Nanobody edits against a Deinococcus glyoxalase-related protein

The starting design is a 122-residue nanobody, modelled against a largely helical part of a glyoxalase-related domain-containing protein from Deinococcus. All structures and binding changes described here are computational predictions, not observations.

Target sequence: MNSDPQSVRDVKARARAIHDELKRQGHADVAYGNCLHQVAVQDGYRNWHTYSAKLRADAGLSKVKRTA

Starting design: QVQLQESGGGLVQAGGSLRLSCAASGTLSFMISEGWYRQAPGKERELVASILFGIGLKYADSVKGRFTISRDNAKNTVYLQMNSLKPEDTAVYYCAVLWLGPHPGEDLANYWGQGTQVTVSS

Computed backbone of the complex, before any changes:
């Protein structure tokens, strides 16, 4: 089952939309991974691996709440 | 929003050359692809040339070796250099940009120019 936090799922959905539209426009040989990379770069990260790690870390922090 | 203005079309003899320009206004970042499409009478619109992710060049097989796409970032303008033109290149040429908004709630947007006629006479 998909264990990705919502933030990761949202970025993957953006990359999927790009991939689908590029294929529709005649760029049939564009890889989904290239679309993920492009979204990561546009959001200020070196690559998808780095971006997804940051999103996962942030999601873990938001799940851990401490009472003072 | 991105606004596109094409120029450079016209009538040319077979074997000649034309240079199409597509000046973009508005957002300079977040472009996924930018390129040229053409539609001849009675035919479907087809991809001619594109720049993917700012660096990946793609050409239709029918124009390889004759057409060159390029971008002048300072002018925010995309060019299509068309050499060795043939009558079958006759079509309306459209500039198009695929843009992704910077926020999760913003959708992909396609921006199209109004088109410029290229007519190649034999």
């Amino acid at each position: 089952m998909n264990s990705d936090p919502q933030s990761v799922r949202d970025v993957k959905a953006r990359a999927r939309a790009i991939h689908d539209e590029l294929k529709r426009q005649g760029h049939a040989d564009v890889a989904y991974g290239n679309c993920l990379h492009q979204v990561a770069v546009q959001d200020g990260y070196r690559n998808w691996h780095t971006y997804s790690a940051k999103l996962r870390a942030d999601a873990g922090l938001s799940k851990v709440k401490r009472t003072a | 929003q991105v606004q596109l203005q094409e120029s450079g079309g016209g009538l040319v003899q077979a074997g000649g050359s034309l240079r199409l320009s597509c000046a973009a206004s508005g957002t300079l970042s977040f472009m996924i692809s930018e390129g040229w499409y053409r539609q001849a009478p009675g035919k479907e619109r087809e991809l001619v040339a594109s720049i993917l992710f700012g660096i990946g060049l793609k050409y239709a097989d029918s124009v390889k070796g004759r057409f060159t796409i390029s971008r002048d970032n300072a002018k925010n303008t995309v060019y299509l250099q068309m050499n060795s033109l043939k009558p079958e290149d006759t079509a309306v040429y459209y500039c198009a940009v695929l843009w992704l908004g910077p926020h999760p709630g913003e959708d992909l947007a396609n921006y199209w120019g109004q088109g410029t006629q290229v007519t190649v006479s034999s």

Numbering runs sequentially along each chain, not by an antibody scheme, and all edits are in the binder. Its CDR3 meets the target helix bearing Arg14, Ile18, Glu21, Leu22 and Gln25. CDR2 and nearby framework residues face the target loop around His27, while CDR1 and CDR2 also reach the helix bearing Gln38 and Gln42. This is the initial working design, and each new design is built on and compared with the current one.

Ile32Val + Gly101Ser underperforms in silico by a wide margin. Ile32 in CDR1 rests against target Ile18 and Leu22, and the backbone of Gly101 in CDR3 hydrogen-bonds to target Arg14. The variant has no reliable binding arrangement. Valine may underfill the hydrophobic patch, or serine may restrict the loop.

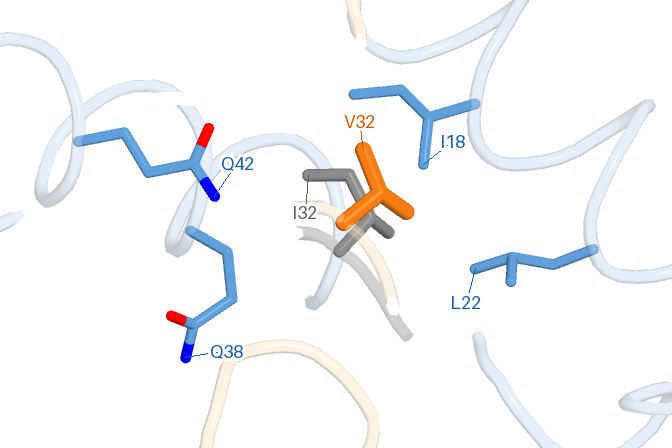
Ile32Val beside target Ile18, Leu22, Gln38 and Gln42, with the old side chain in gray, the new one in orange and target residues in blue. The close-ups each come from a single predicted structure, whose polar contacts are dashed; the description keeps to bonds found in a majority of the models.

Ile32Val + Ser33Pro + Phe53Trp + Leu100Lys also falls far short of the working design, and the model cannot place it with confidence. Phe53 in CDR2 originally lies against target Leu22, Cys35 and Gln38, where tryptophan may be too bulky. Lysine would put a positive charge where Leu100 touches target Arg14, and proline could distort CDR1.

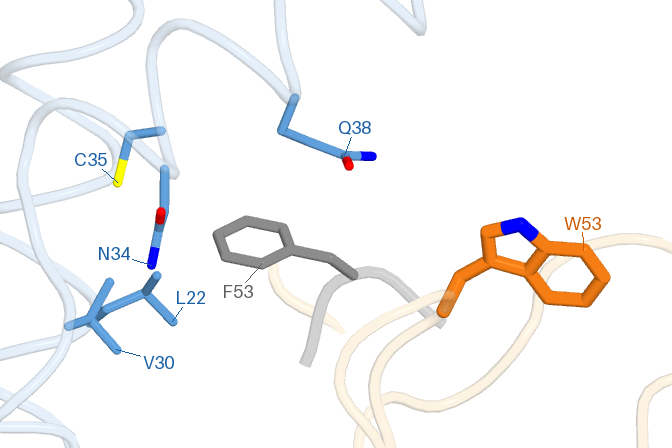
Phe53Trp, overlaid on the earlier pose, with target Leu22, Val30, Asn34, Cys35 and Gln38.

With Leu52Met + Phe53Val + Leu98Asn + Gly101Phe, the design underperforms heavily and its position is uncertain. Leu52, Phe53 and Leu98 all contact target Leu22 before the edits. Shrinking one and making another polar plausibly erodes that hydrophobic cluster.

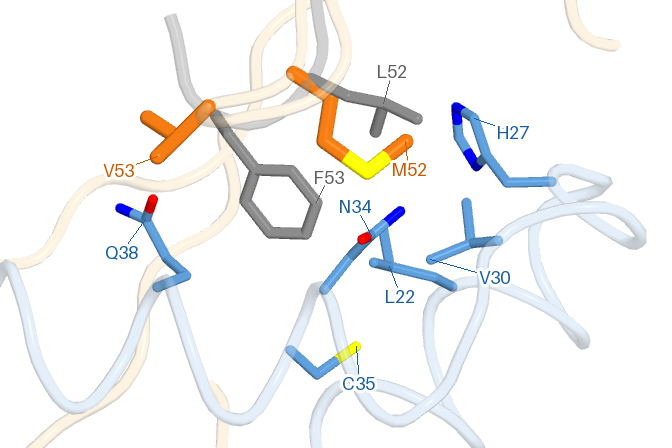
Phe53Val and Leu52Met, overlaid on the earlier pose, near target Leu22, His27, Val30 and Cys35.

Ser50Tyr + Phe53Tyr + Leu108Arg + Asn110Lys greatly underperforms in silico, again without a dependable complex. In the working design, Ser50 hydrogen-bonds to target His27, Leu108 covers target Ala17, Ile18 and Glu21, and Asn110 hydrogen-bonds to target Glu21 and Gln25. Larger replacements may not fit these sites, even with positive charges that could suit the glutamate.

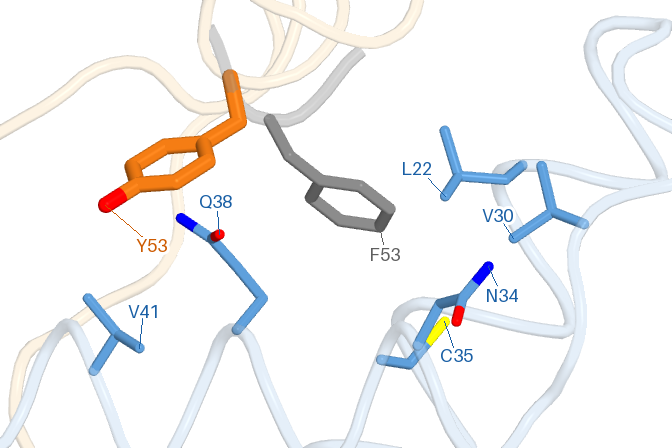
Phe53Tyr, overlaid on the earlier pose, among target Leu22, Val30, Asn34, Cys35, Gln38 and Val41.

Phe30Asn + Leu52Arg + Gly56Met + Lys58Ala outperforms in silico and becomes the working design. Where Leu52 touched target Leu22 and His27, Arg52 hydrogen-bonds to His27, lies along it and Val30, and forms a salt bridge with target Asp29, taking over from Lys58. Met56 brushes the same region, while Asn30 only grazes target Gln42, which Phe30 held more closely. Arginine's long, charged side chain seems suited to this loop, though the edits are not tested separately.

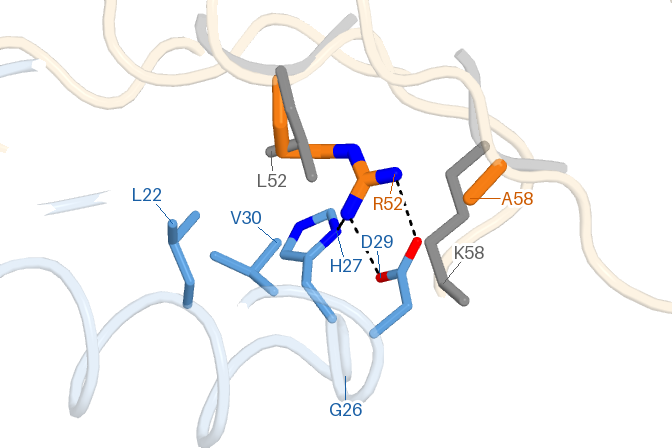
Leu52Arg and Lys58Ala beside target Leu22, Gly26, His27, Asp29 and Val30.

Ser29Thr + Phe53Asn underperforms by a large margin. Phe53 spans target Leu22, Val30, Asn34, Cys35 and Gln38, whereas Asn53 only skims Gln38. Hydrogen bonds also disappear from binder position 29 to target Gln38, from Arg52 to target His27 and from Gly101 to target Arg14. A small polar residue probably cannot fill the ring's place.

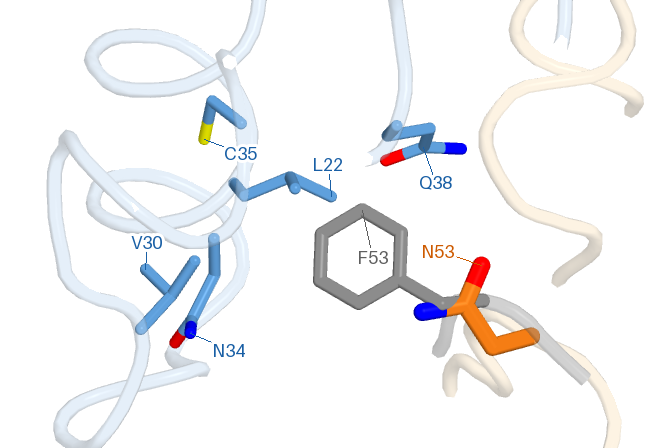
Phe53Asn facing target Leu22, Val30, Asn34, Cys35 and Gln38.

Leu100Thr + Ala109Leu, both in CDR3, outperforms the working design in silico and replaces it. Leu100 sat against target Arg14, Ile18 and Gln42, with a backbone hydrogen bond to Gln42. The smaller, polar Thr100 still bonds to Gln42, and position 109 has no stable target contact before or after. Met56 settles onto target Asn34, but Ser50 and Gly101 lose their hydrogen bonds, so the contacts do not clearly explain the gain.

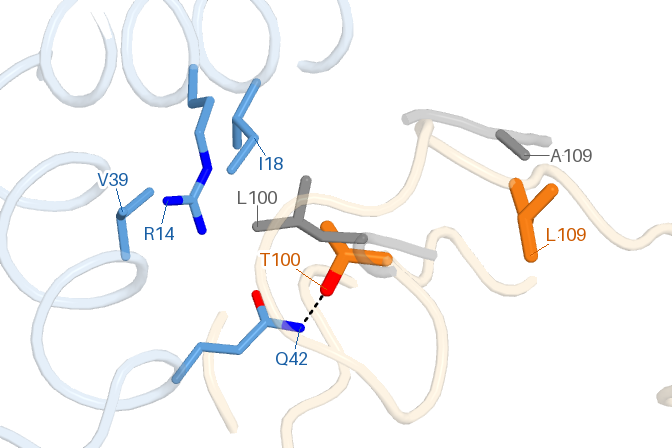
Leu100Thr and Ala109Leu with target Arg14, Ile18, Val39 and Gln42.

For Leu98Arg + Asn110Phe, the model predicts severe underperformance and finds no convincing complex. Leu98 normally lies on target Glu21 and Leu22, so arginine risks burying a charge. Phenylalanine cannot reproduce Asn110's side-chain hydrogen bonding to target Glu21 and Gln25.

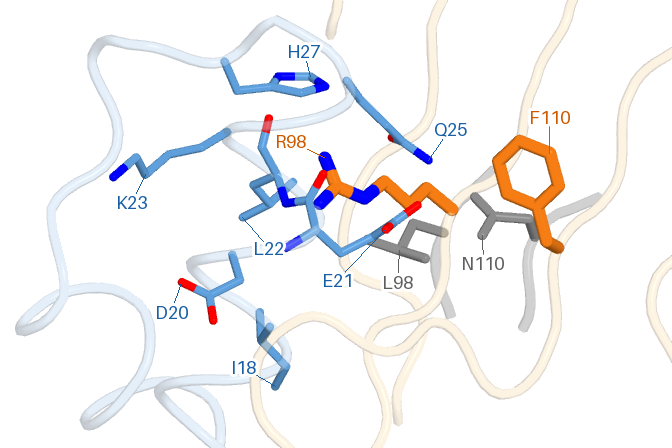
Leu98Arg and Asn110Phe, overlaid on the earlier pose, near target Ile18, Glu21, Leu22, Gln25 and His27.

Arg52Leu + Gly101Asp strongly underperforms in silico. The nanobody docks differently, with Leu52 on target Ile18 and Gln38, away from Arg52's partners His27, Asp29 and Val30. Position 101 makes no lasting contact in either design. With Lys58 already gone, losing the arginine may leave the target loop without an anchor.

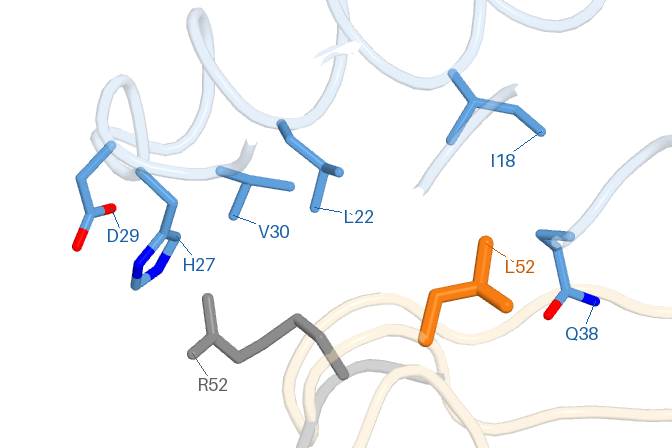
Arg52Leu with target Ile18, Leu22, His27, Asp29, Val30 and Gln38.

Ser50Ile + Phe53Leu underperforms in silico. Leu53 reaches the same target residues as the phenylalanine, and Ile50 presses on target His27, which serine only grazed. However, framework Tyr37 and Leu47 lose their hold on that histidine. Isoleucine may crowd them out, or leucine may fill its site less well than a ring.

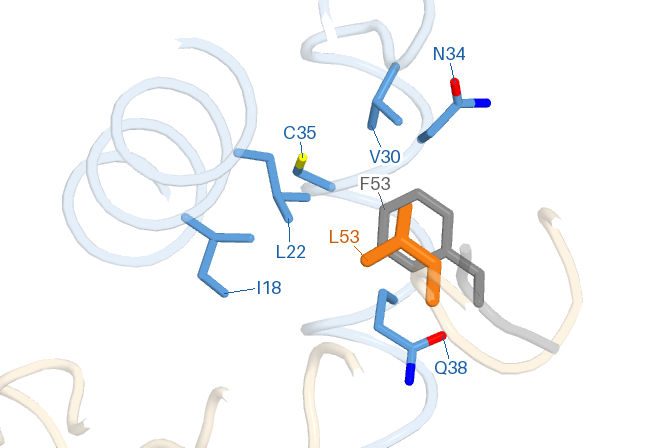
Phe53Leu among target Ile18, Leu22, Val30, Asn34, Cys35 and Gln38.

Large underperformance follows Asn30Leu + Ala58His + Thr100His + Leu108Arg, whose placement is unresolved. Asn30 and Ala58 have only marginal contacts beforehand. The likelier costs are disturbing Thr100's bond to target Gln42 and putting a charge where Leu108 covers target Ala17 and Ile18.

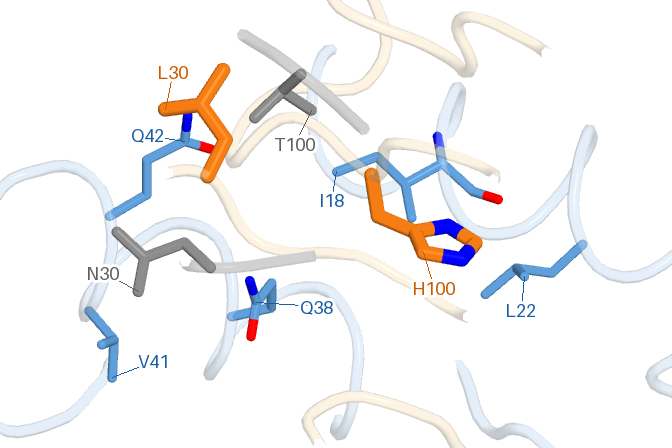
Asn30Leu and Thr100His, overlaid on the earlier pose, near target Ile18, Leu22, Gln38, Val41 and Gln42.

Ser33Gly + Phe53Trp + Gly101Leu + Leu108Phe underperforms by far. Trp53 gains a hydrogen bond to target Gln38 but leaves Leu22 and Cys35. Phe108 no longer covers target Ala17, and Asn110 loses its bond to target Glu21. Gly33 gives up serine's faint contacts, and Leu101 just reaches target Gln42. Although Ser50 regains its bond to target His27, the larger rings appear to fit less well.

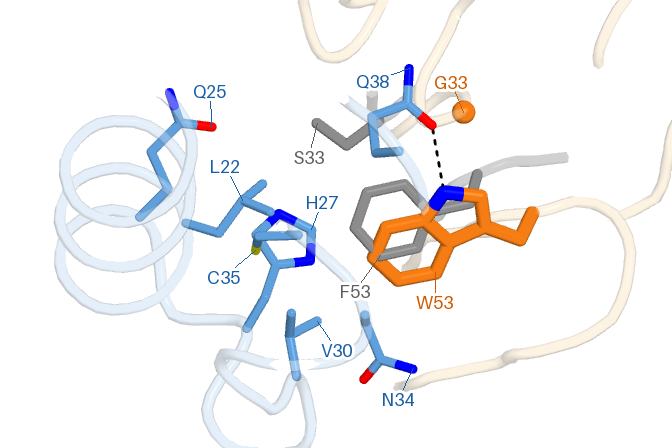
Phe53Trp and Ser33Gly near target Leu22, Gln25, His27, Val30, Asn34, Cys35 and Gln38.

Asn30Ile + Asn110Asp sharply underperforms in silico and yields no trustworthy complex. Asn30 barely reaches target Gln38, whereas Asn110 bonds to target Glu21 and Gln25. Aspartate is similar in size but lacks the amide donor and would probably repel the glutamate.

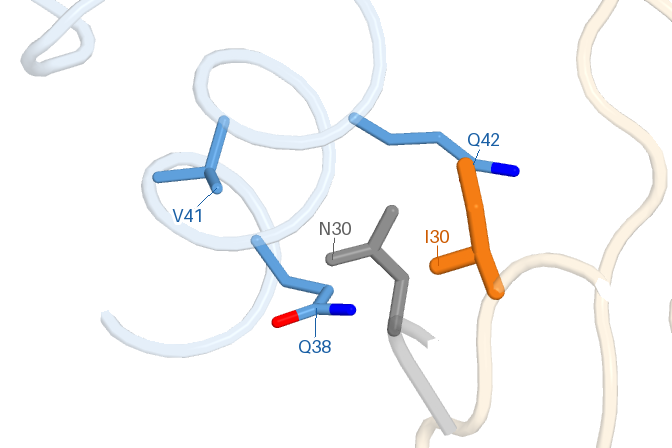
Asn30Ile, overlaid on the earlier pose, beside target Gln38, Val41 and Gln42.

Ile55Gly + Pro102Asn + Gly105Arg + Glu106Lys outperforms in silico, and its edits are carried forward. Glu106 in CDR3 had no stable partner, but Lys106 forms a salt bridge with target Asp43 and lies against target Arg14, despite their like charges. The other three new residues make no steady contact. The salt bridge is a plausible, though not isolated, source of the gain.

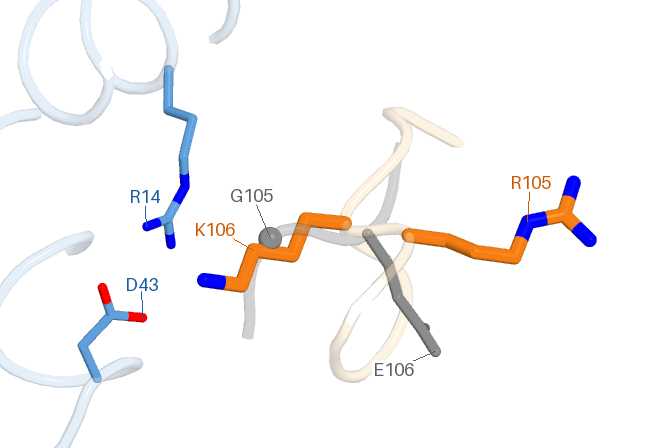
Glu106Lys and Gly105Arg with target Arg14 and Asp43.

Ser29Asp + Trp99Leu outperforms the working design in silico and takes its place. Neither binder position holds the target before or after, and Thr100 loses a contact with target Ile18. The contacts do not explain the improvement, which could involve the shape of CDR1 or CDR3.

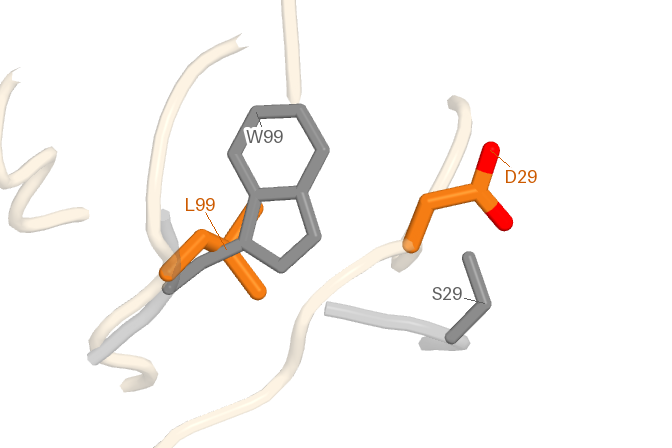
Ser29Asp and Trp99Leu, with no target residue close enough to draw.

Ser33Pro + Arg52Leu + Gly101Asp + Asn102Asp underperforms greatly, with no reliable placement. It removes Arg52's links to target His27, Asp29 and Val30. Proline may also strain CDR1, while the aspartates add negative charge at CDR3 positions that had no steady partners.

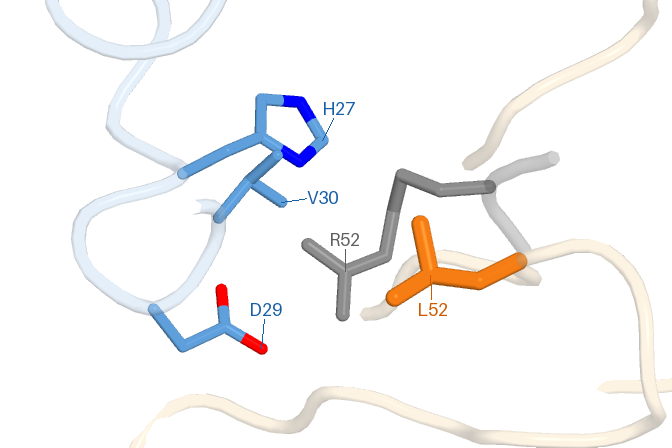
Arg52Leu, overlaid on the earlier pose, beside target His27, Asp29 and Val30.

The best design combines Phe30Asn + Leu52Arg + Gly56Met + Lys58Ala, Leu100Thr + Ala109Leu, Ile55Gly + Pro102Asn + Gly105Arg + Glu106Lys, and Ser29Asp + Trp99Leu. It far outperforms the starting design in silico, and its interface is predicted with confidence.

Final design: QVQLQESGGGLVQAGGSLRLSCAASGTLDNMISEGWYRQAPGKERELVASIRFGGMLAYADSVKGRFTISRDNAKNTVYLQMNSLKPEDTAVYYCAVLLTGNHPRKDLLNYWGQGTQVTVSS

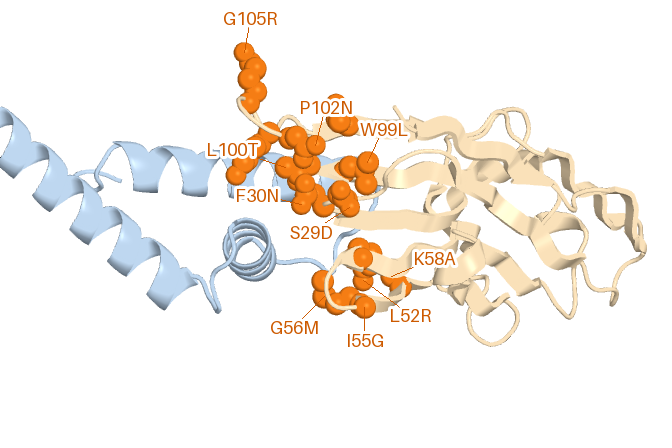
The final complex, with the target in pale blue, the binder in pale orange and side chains that differ from the start as orange spheres.

The predictions favor a hydrophobic center with polar partners around it, although every edit was assessed alongside others. Binder Ile32, Leu98 and Leu108 supply aliphatic cover for the target helix around Ala17, Ile18 and Leu22. Phenylalanine suits position 53, against target Val30, Asn34, Cys35 and Gln38, as every design replacing it underperforms. The target's His27 and Asp29 loop favors arginine at 52, supported by framework Tyr37 and Leu47 and a small serine at 50. At the edges, the model favors a neutral amide at 110 for target Glu21 and Gln25, threonine at 100 for target Gln42, and lysine at 106 for target Asp43.

The predictions argue against charged or polar residues at 98 and 108, extra bulk at 50 or 108, and a charge or ring at 110. Designs that shorten Ile32 or replace Ser33 or Gly101 also consistently underperform, though those edits may not be the cause.